# Fitting a nanobody loop to SUMO2

This site on small ubiquitin-related modifier 2 (SUMO2) posed a mixed chemical problem. Hydrophobic side chains lay between a strand and a helix, bordered by lysines and an arginine, so a binder had to cover nonpolar surface while accommodating positive charge.

Target sequence: MADEKPKEGVKTENNDHINLKVAGQDGSVVQFKIKRHTPLSKLMKAYCERQGLSMRQIRFRFDGQPINETDTPAQLEMEDEDTIDVFQQQTGGVY

Starting nanobody: EVQLVESGGGLVKPGGSLRLSCAASGRIFSDVPTAWFRQAPGKEREFVSAITDEGSIYYADSVKGRFTISRDNAKNSLYLQMNSLRAEDTAVYYCAASDVYSSDGIFDFLDYWGQGTLVTVSS

Modelled complex:
Amino acid sequence: MADEKPKEGVKTENNDHINLKVAGQDGSVVQFKIKRHTPLSKLMKAYCERQGLSMRQIRFRFDGQPINETDTPAQLEMEDEDTIDVFQQQTGGVY
Amino acid sequence: EVQLVESGGGLVKPGGSLRLSCAASGRIFSDVPTAWFRQAPGKEREFVSAITDEGSIYYADSVKGRFTISRDNAKNSLYLQMNSLRAEDTAVYYCAASDVYSSDGIFDFLDYWGQGTLVTVSS
């Protein structure tokens, strides 16, 4: 009696994308689809364009940590439906 | 450098058909969402159709049932088959692509744009 064995080689091409939520301090949420190896700076730019915001006016954080321009979802170990938090840049800075 | 080049526009009578093509250099369409937009004289650019790299397809309500988006990965080309054309379809049609998009299929922030191809629907 022969057992069938599933073919190995799980295809990950369609699993490279994740959904990330970008949550503003006003309670708004915009959801983006991005590949795990795409720099998050592209998502941050897309958010700013959609919201009419400047990158200088806001900061993006994941798990309380600033997101760097070259960070990717894979590098930060983000998972599907994770949330990026948006904060206003404080303007009372040091001279 | 990424370049997108549209072709296939022209003059057609109402009820006629056209097929638009978009060729990419330095980019593989199967790796990113791609879309068609159009801009009529004096109007804002509007969404027409998109196909995601995962194969999901979207149409604006005004073109559903008349237009068909498709992609040929072997030729690295995006197509828009336009049937039952109407005068209001007259516009410059643009091919676009993006590395990121909103999950609801809205493509307001596409990073790469072609220079456009004119479609005129007129008697």
């Amino acid at each position: 009696m022969a057992d069938e064995k599933p073919k190995e080689g799980v295809k990950t091409e369609n699993n490279d994308h994740i959904n990330l939520k970008v949550a503003g301090q006003d309670g708004s949420v915009v959801q983006f689809k991005i590949k795990r190896h795409t720099p998050l700076s592209k998502l941050m730019k897309a958010y700013c364009e959609r919201q009419g915001l400047s990158m200088r006016q806001i900061r993006f954080r994941f798990d309380g940590q600033p997101i760097n321009e070259t960070d990717t979802p894979a590098q930060l170990e983000m998972e599907d439906e994770d949330t990026i938090d948006v904060f206003q840049q404080q303007t009372g800075g040091v001279y | 450098e990424v370049q997108l080049v549209e072709s296939g526009g022209g003059l057609v009578k109402p009820g006629g058909s056209l097929r638009l093509s978009c060729a990419a250099s330095g980019r593989i369409f199967s790796d990113v969402p791609t879309a068609w937009f159009r801009q009529a004289p004096g109007k804002e650019r509007e969404f027409v159709s998109a196909i995601t790299d995962e194969g999901s397809i979207y149409y604006a309500d005004s073109v559903k049932g008349r237009f068909t988006i498709s992609r040929d990965n072997a030729k690295n080309s995006l197509y828009l088959q336009m049937n039952s054309l109407r005068a209001e379809d007259t516009a410059v049609y643009y091919c676009a692509a993006s590395d990121v998009y909103s999950s609801d299929g809205i493509f307001d922030f596409l990073d790469y744009w072609g220079q456009g191809t004119l479609v005129t629907v007129s008697s």

All structures and outcomes here came from computer predictions, not from experiments. Residues were numbered sequentially along each chain, without an antibody numbering scheme.

The nanobody made most of its initial contacts through its third binding loop, CDR3, where all changed positions lay unless noted. Each mutant was built on and compared with the reference, the best design up to that point.

## 1. E54D/V100L/S103D

Binder E54, in CDR2, formed a salt bridge with target K33, and V100 sat against target F32, I34, K42 and L43. Binder S103 hydrogen-bonded to target N19 and the Q31 backbone.

Predicted binding was diminished. No reliable pose emerged, and the three changes could not be disentangled.

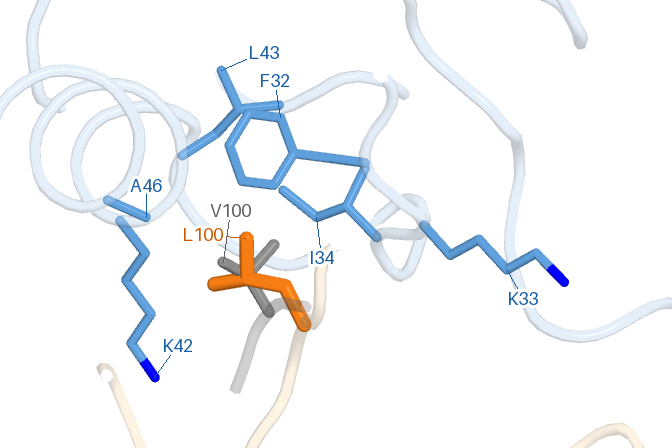
V100L, with the old side chain gray, the new one orange, and target residues including F32, I34, K42 and L43 blue. Throughout, dashed lines are the polar contacts of just the one model drawn; the text counts only contacts that most of the models share.

## 2. D31Y/E54D

Binder D31, in CDR1, grazed target K35, while E54 paired with target K33.

Versus the reference, this mutant was predicted to bind more weakly. Its placement was uncertain, though a shorter acid might have reached K33 less easily.

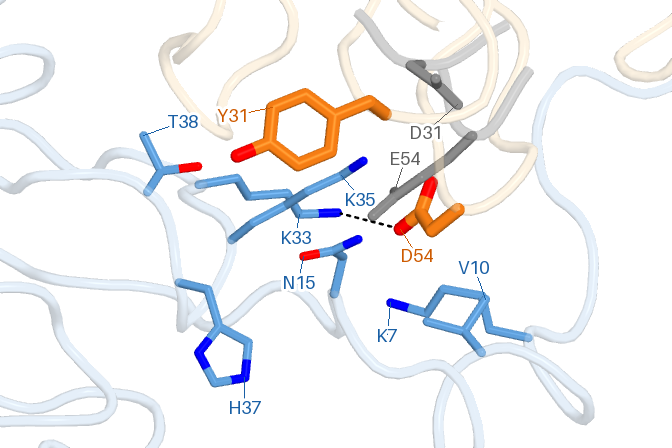
D31Y/E54D near target K33 and K35.

## 3. E54D/S103G/F109A

Three binder side chains shrank: E54 beside target K33, S103 beside target N19 and Q31, and F109 on target A46.

The combination appeared to impair modelled binding and left the pose unresolved. Lost packing or a floppier loop may have contributed.

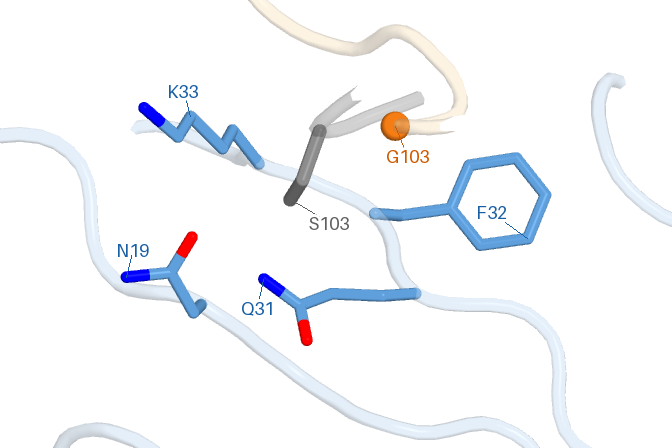
S103G near target N19 and Q31.

## 4. Y101W/F109L

Binder Y101 lay against target K33, their backbones hydrogen-bonded, and F109 touched target A46.

Predicted binding was preserved, and the starting design remained the reference. Those contacts survived, while W101 added target H17 and binder D99 added target T38. Either both changes were tolerated or their effects cancelled.

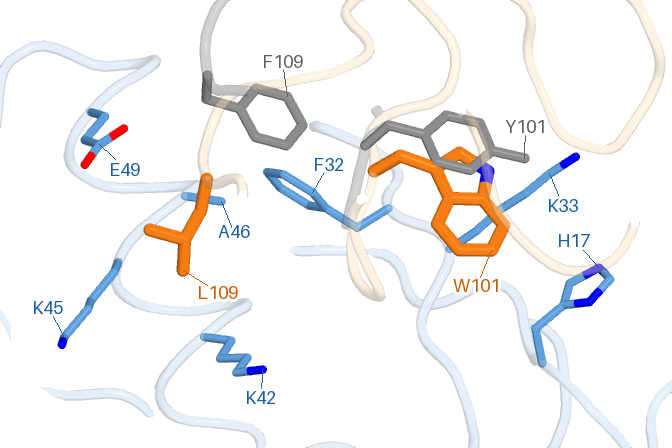
Y101W/F109L near target H17, K33 and A46.

## 5. Y101F/S103R/L110F

Binder Y101 and S103 held the target strand at K33 and Q31, whereas L110 had no lasting contact.

This mutant was predicted to bind more tightly and became the reference. F101 kept the backbone bond and reached target H17, while R103 traded serine's hydrogen bonds for packing on target K33. F110 still lacked a steady partner, but binder D111 met target K42. Better packing plausibly helped, although no change was isolated.

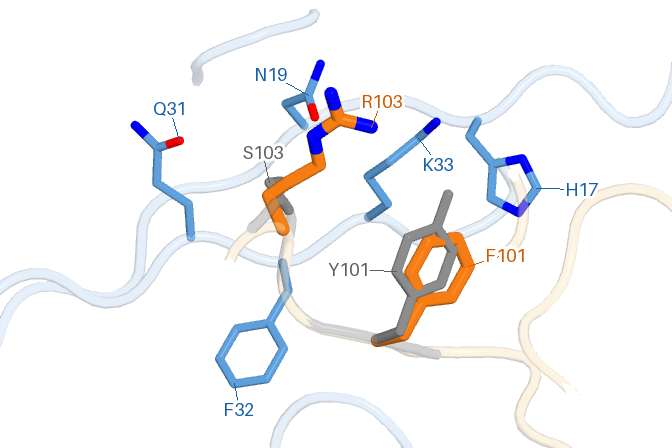
S103R and Y101F near target H17, Q31 and K33.

## 6. D31Y/R103L

Binder D31 now brushed target H17, and R103 rested on target K33.

The pair appeared to impair computed binding. Y31 only skimmed target N14 and H17, while L103 touched target N19, Q31 and K33 and regained the Q31 backbone bond. These contacts did not explain the loss.

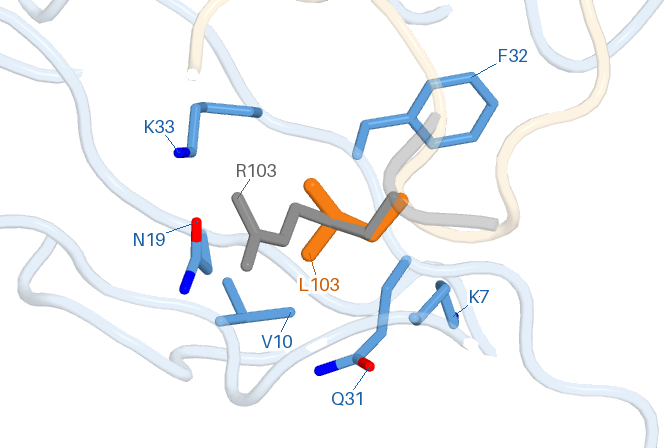
R103L near target N19, Q31 and K33, with the old binder overlaid on the new pose.

## 7. V100L

Binder V100 nestled among target F32, I34, K42 and L43.

Predicted binding was greatly diminished, with no dependable pose. Since leucine is also hydrophobic, the likely problem was shape: the space between strand and helix seemed to suit the smaller, β-branched valine.

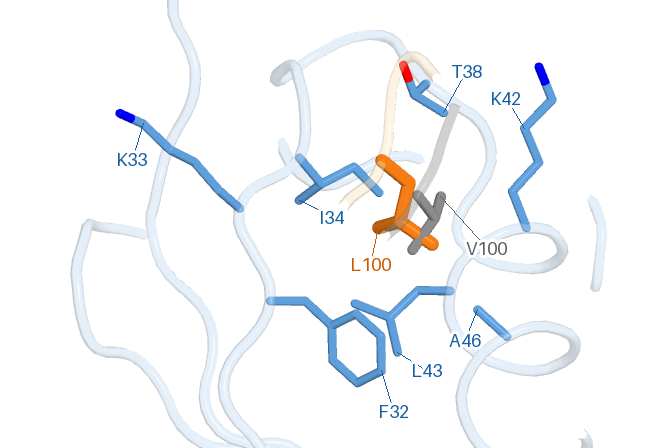
V100L near target F32, I34, K42 and L43.

## 8. R103W/I106T

Binder R103 leaned on target K33, and I106 lightly touched target R50.

Against the reference, the mutant was expected to bind far more weakly. It could not be placed reliably; tryptophan's bulk or threonine's polarity might have disturbed the loop.

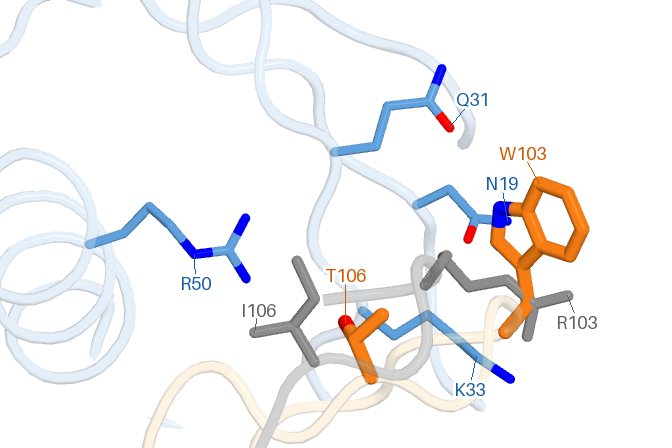
R103W/I106T overlaid on the earlier design's pose, near target Q31, K33 and R50.

## 9. F101Y/D111Q

Binder F101 contacted target H17 and K33, and D111 lay against target K42.

These changes appeared to impair predicted binding severely, leaving no clear pose. Tyrosine had been accommodated in the starting design, so suspicion fell on removing an acid beside lysine, although the hydroxyl could also have mattered.

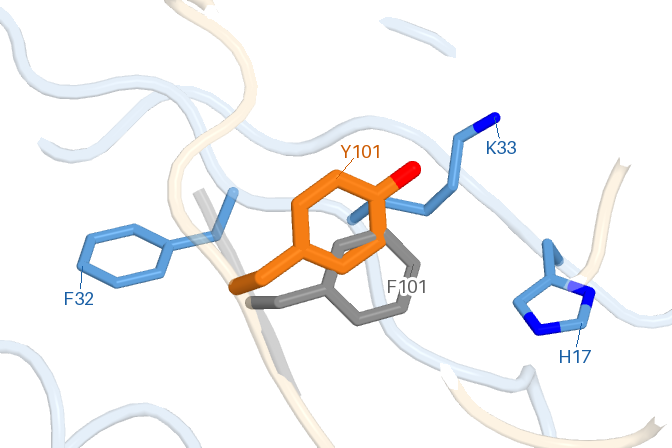
F101Y near target H17, F32 and K33.

## 10. D99E/F109D

Binder D99 formed a salt bridge with target K42, and F109 covered K45, A46 and E49 on the target helix.

Computed binding was diminished, and the geometry was uncertain. Replacing a ring with an acid near E49 may have cost packing and added repulsion; the longer E99 may also have fitted poorly.

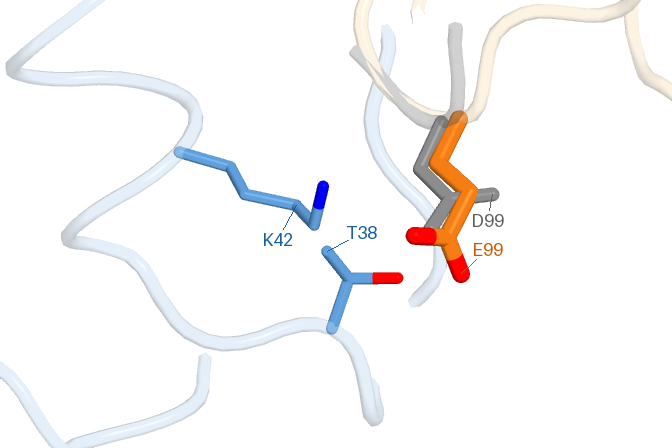
D99E near target T38 and K42.

## 11. I106Y/F109L

Binder I106 grazed target R50, while F109 spanned target K45, A46 and E49.

The mutant was predicted to bind more weakly than the reference. Y106 found no stable partner and L109 retained only A46, suggesting that reduced helix coverage contributed. F109L had been harmless alongside Y101W, but there the old ring touched only A46.

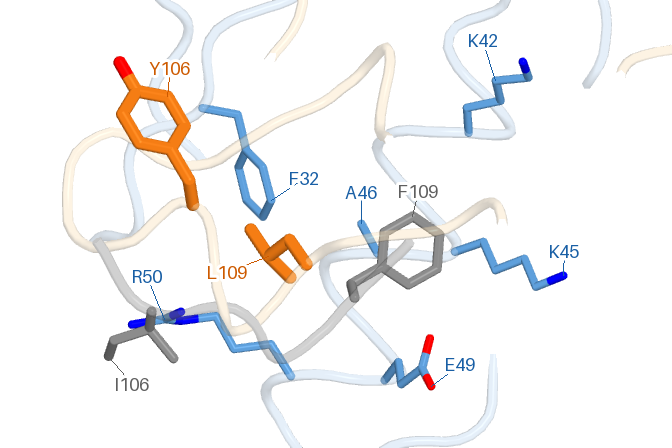
F109L and I106Y near target K45, A46, E49 and R50.

## 12. R103P

Binder R103 packed against target K33.

R103P appeared to improve modelled binding and was carried forward. P103 touched target Q31 and K33, binder S102 gained a hydrogen bond to the target Q31 backbone, and the binder I106 backbone gained one to target R50. Proline restricts backbone rotation, so it may have held its neighbours in useful positions.

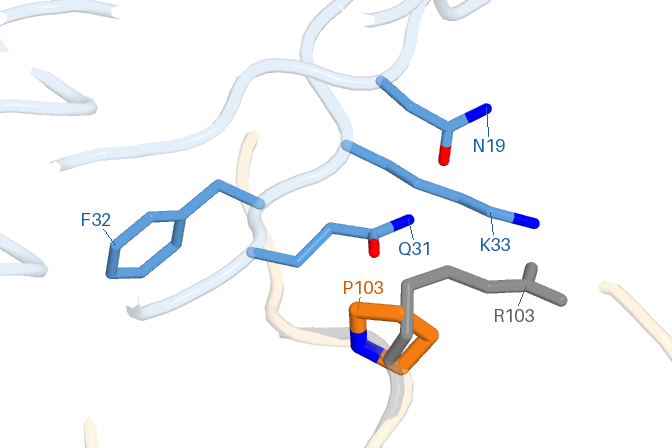
R103P near target Q31, F32 and K33.

## 13. P103Q/D111Y

Binder P103 rested on target Q31 and K33, and D111 now formed a salt bridge with target K42.

Predicted binding was diminished. Q103 hydrogen-bonded to target N19 and the Q31 backbone, but Y111 merely packed against K42, and binder I106 lost its bond to target R50. The new bonds apparently could not repay the lost charge pairing or rigidity.

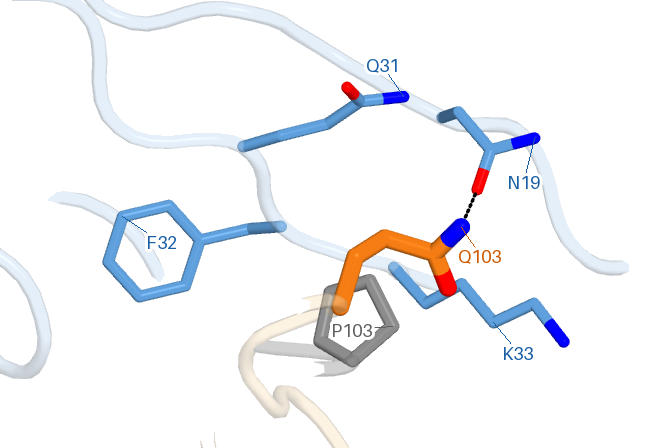
P103Q near target N19, Q31 and K33.

## 14. I106W/D108S/Y112Q

Binder I106 and D108 held target R50 through a backbone hydrogen bond and a salt bridge, respectively. Binder Y112 hydrogen-bonded to target K42.

Versus the reference, the mutant was expected to bind far more weakly. None of the new residues kept a steady contact, and binder F101 left target H17. Releasing these basic helix residues probably contributed.

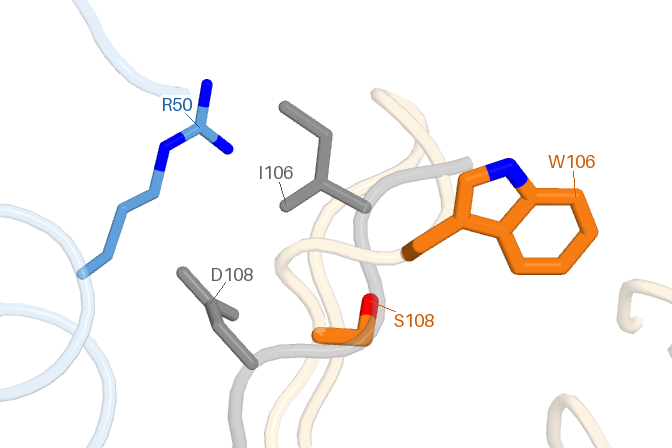
D108S and I106W near target R50.

## 15. D31Y/S102I

Binder D31 skimmed target H17 and K35. Binder S102 touched target F32 and hydrogen-bonded to target R50 and the Q31 backbone.

The pair appeared to improve predicted binding and entered the reference. Y31 met target N14, and I102 packed against target V30, F32 and R50. Binder D99 moved its salt bridge from target K42 to K35, adding a backbone bond there, while P103 lost target Q31. Covering nonpolar surface may have outweighed serine's hydrogen bonds, but neither change was tested alone.

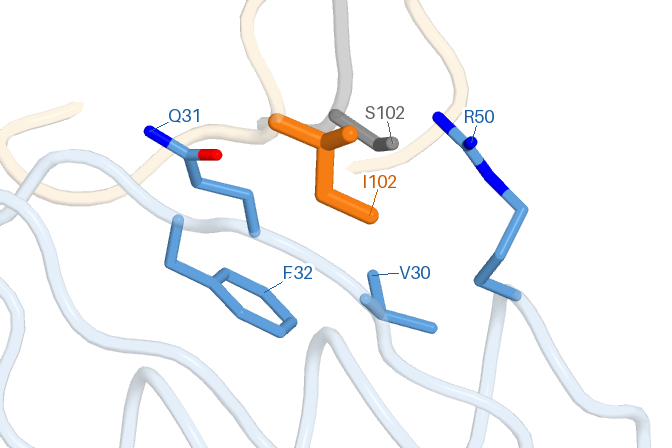
S102I near target V30, F32 and R50.

## 16. F101R

Binder F101 lay against target H17 and K33, bonded to the latter's backbone.

Computed binding was sharply diminished, with no trustworthy pose. Arginine probably sacrificed aromatic packing while bringing positive charge next to lysine.

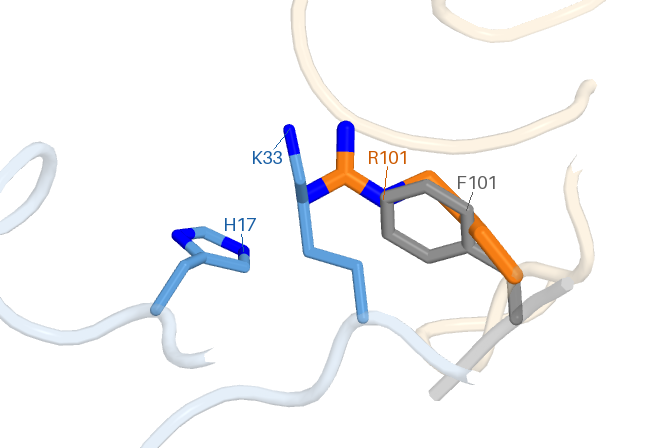
F101R near target H17 and K33.

## 17. P103L/D108Y

Binder P103 now touched target F32 and K33, and D108 paired with target R50.

The mutant was predicted to bind far more weakly than the reference. Its pose was unresolved, but losing proline's constraint, the salt bridge or both offered a plausible cause.

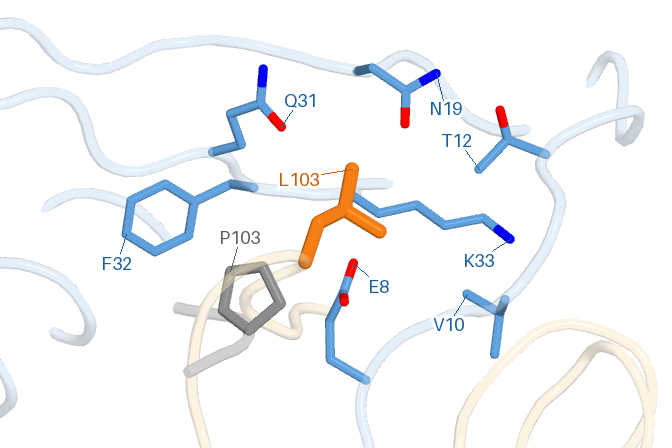
P103L near target Q31, F32 and K33.

## 18. V100L/P103L/D108Y

Binder V100 contacted target I34, K42 and L43, while P103 met target F32 and K33, and D108 met target R50.

Together the changes appeared to impair modelled binding severely, and no convincing pose emerged. This agreed with the separate losses from V100L and P103L/D108Y.

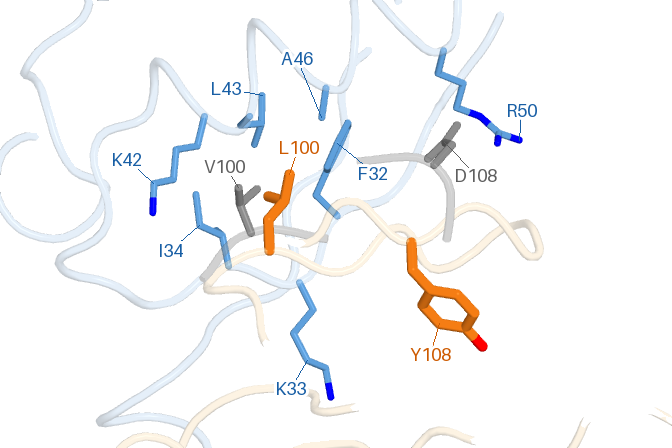
V100L and D108Y near target I34, K42, L43 and R50.

## What the target asked of a binder

Mutant 15 was the best design, carrying D31Y/Y101F/S102I/S103P/L110F relative to the start. Its predicted binding was far better than the starting nanobody's, although confidence in the modelled interface was only moderate.

Final sequence: EVQLVESGGGLVKPGGSLRLSCAASGRIFSYVPTAWFRQAPGKEREFVSAITDEGSIYYADSVKGRFTISRDNAKNSLYLQMNSLRAEDTAVYYCAASDVFIPDGIFDFFDYWGQGTLVTVSS

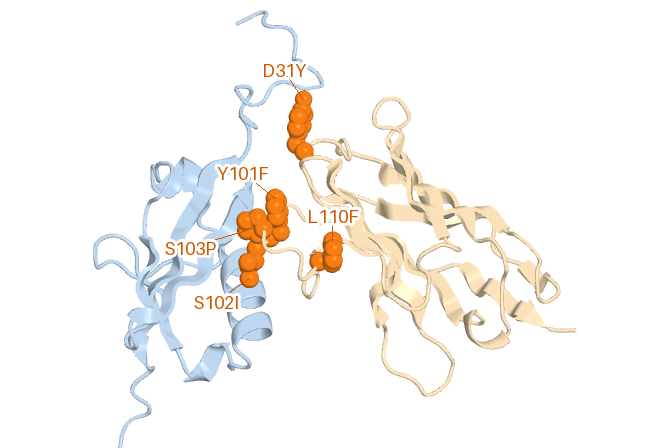
The final complex, with the target pale blue, the binder pale orange and side chains that differ from the start as orange spheres.

The predictions favored a hydrophobic CDR3 segment along the target strand. Binder position 100 suited a compact valine against target I34 and L43, and 101 suited an aromatic ring by target H17 and K33. Isoleucine at 102 covered target V30 and F32, though it shared credit with binder Y31. Proline was preferred at 103.

Around this core, the predictions favored acids facing the target's positive charges: binder D53 and E54 at target K33, D99 at target K35, D104 and D108 at target R50, and D111 at target K42. The binder's F109 ring, I106 backbone and Y112 hydrogen bond completed the hold on the helix.

The clearest things to avoid were leucine at 100 and arginine at 101, each costly alone in the predictions. Mutants that removed the acid at 108 or 111, or shortened it at 54, also fared worse, though always alongside other changes.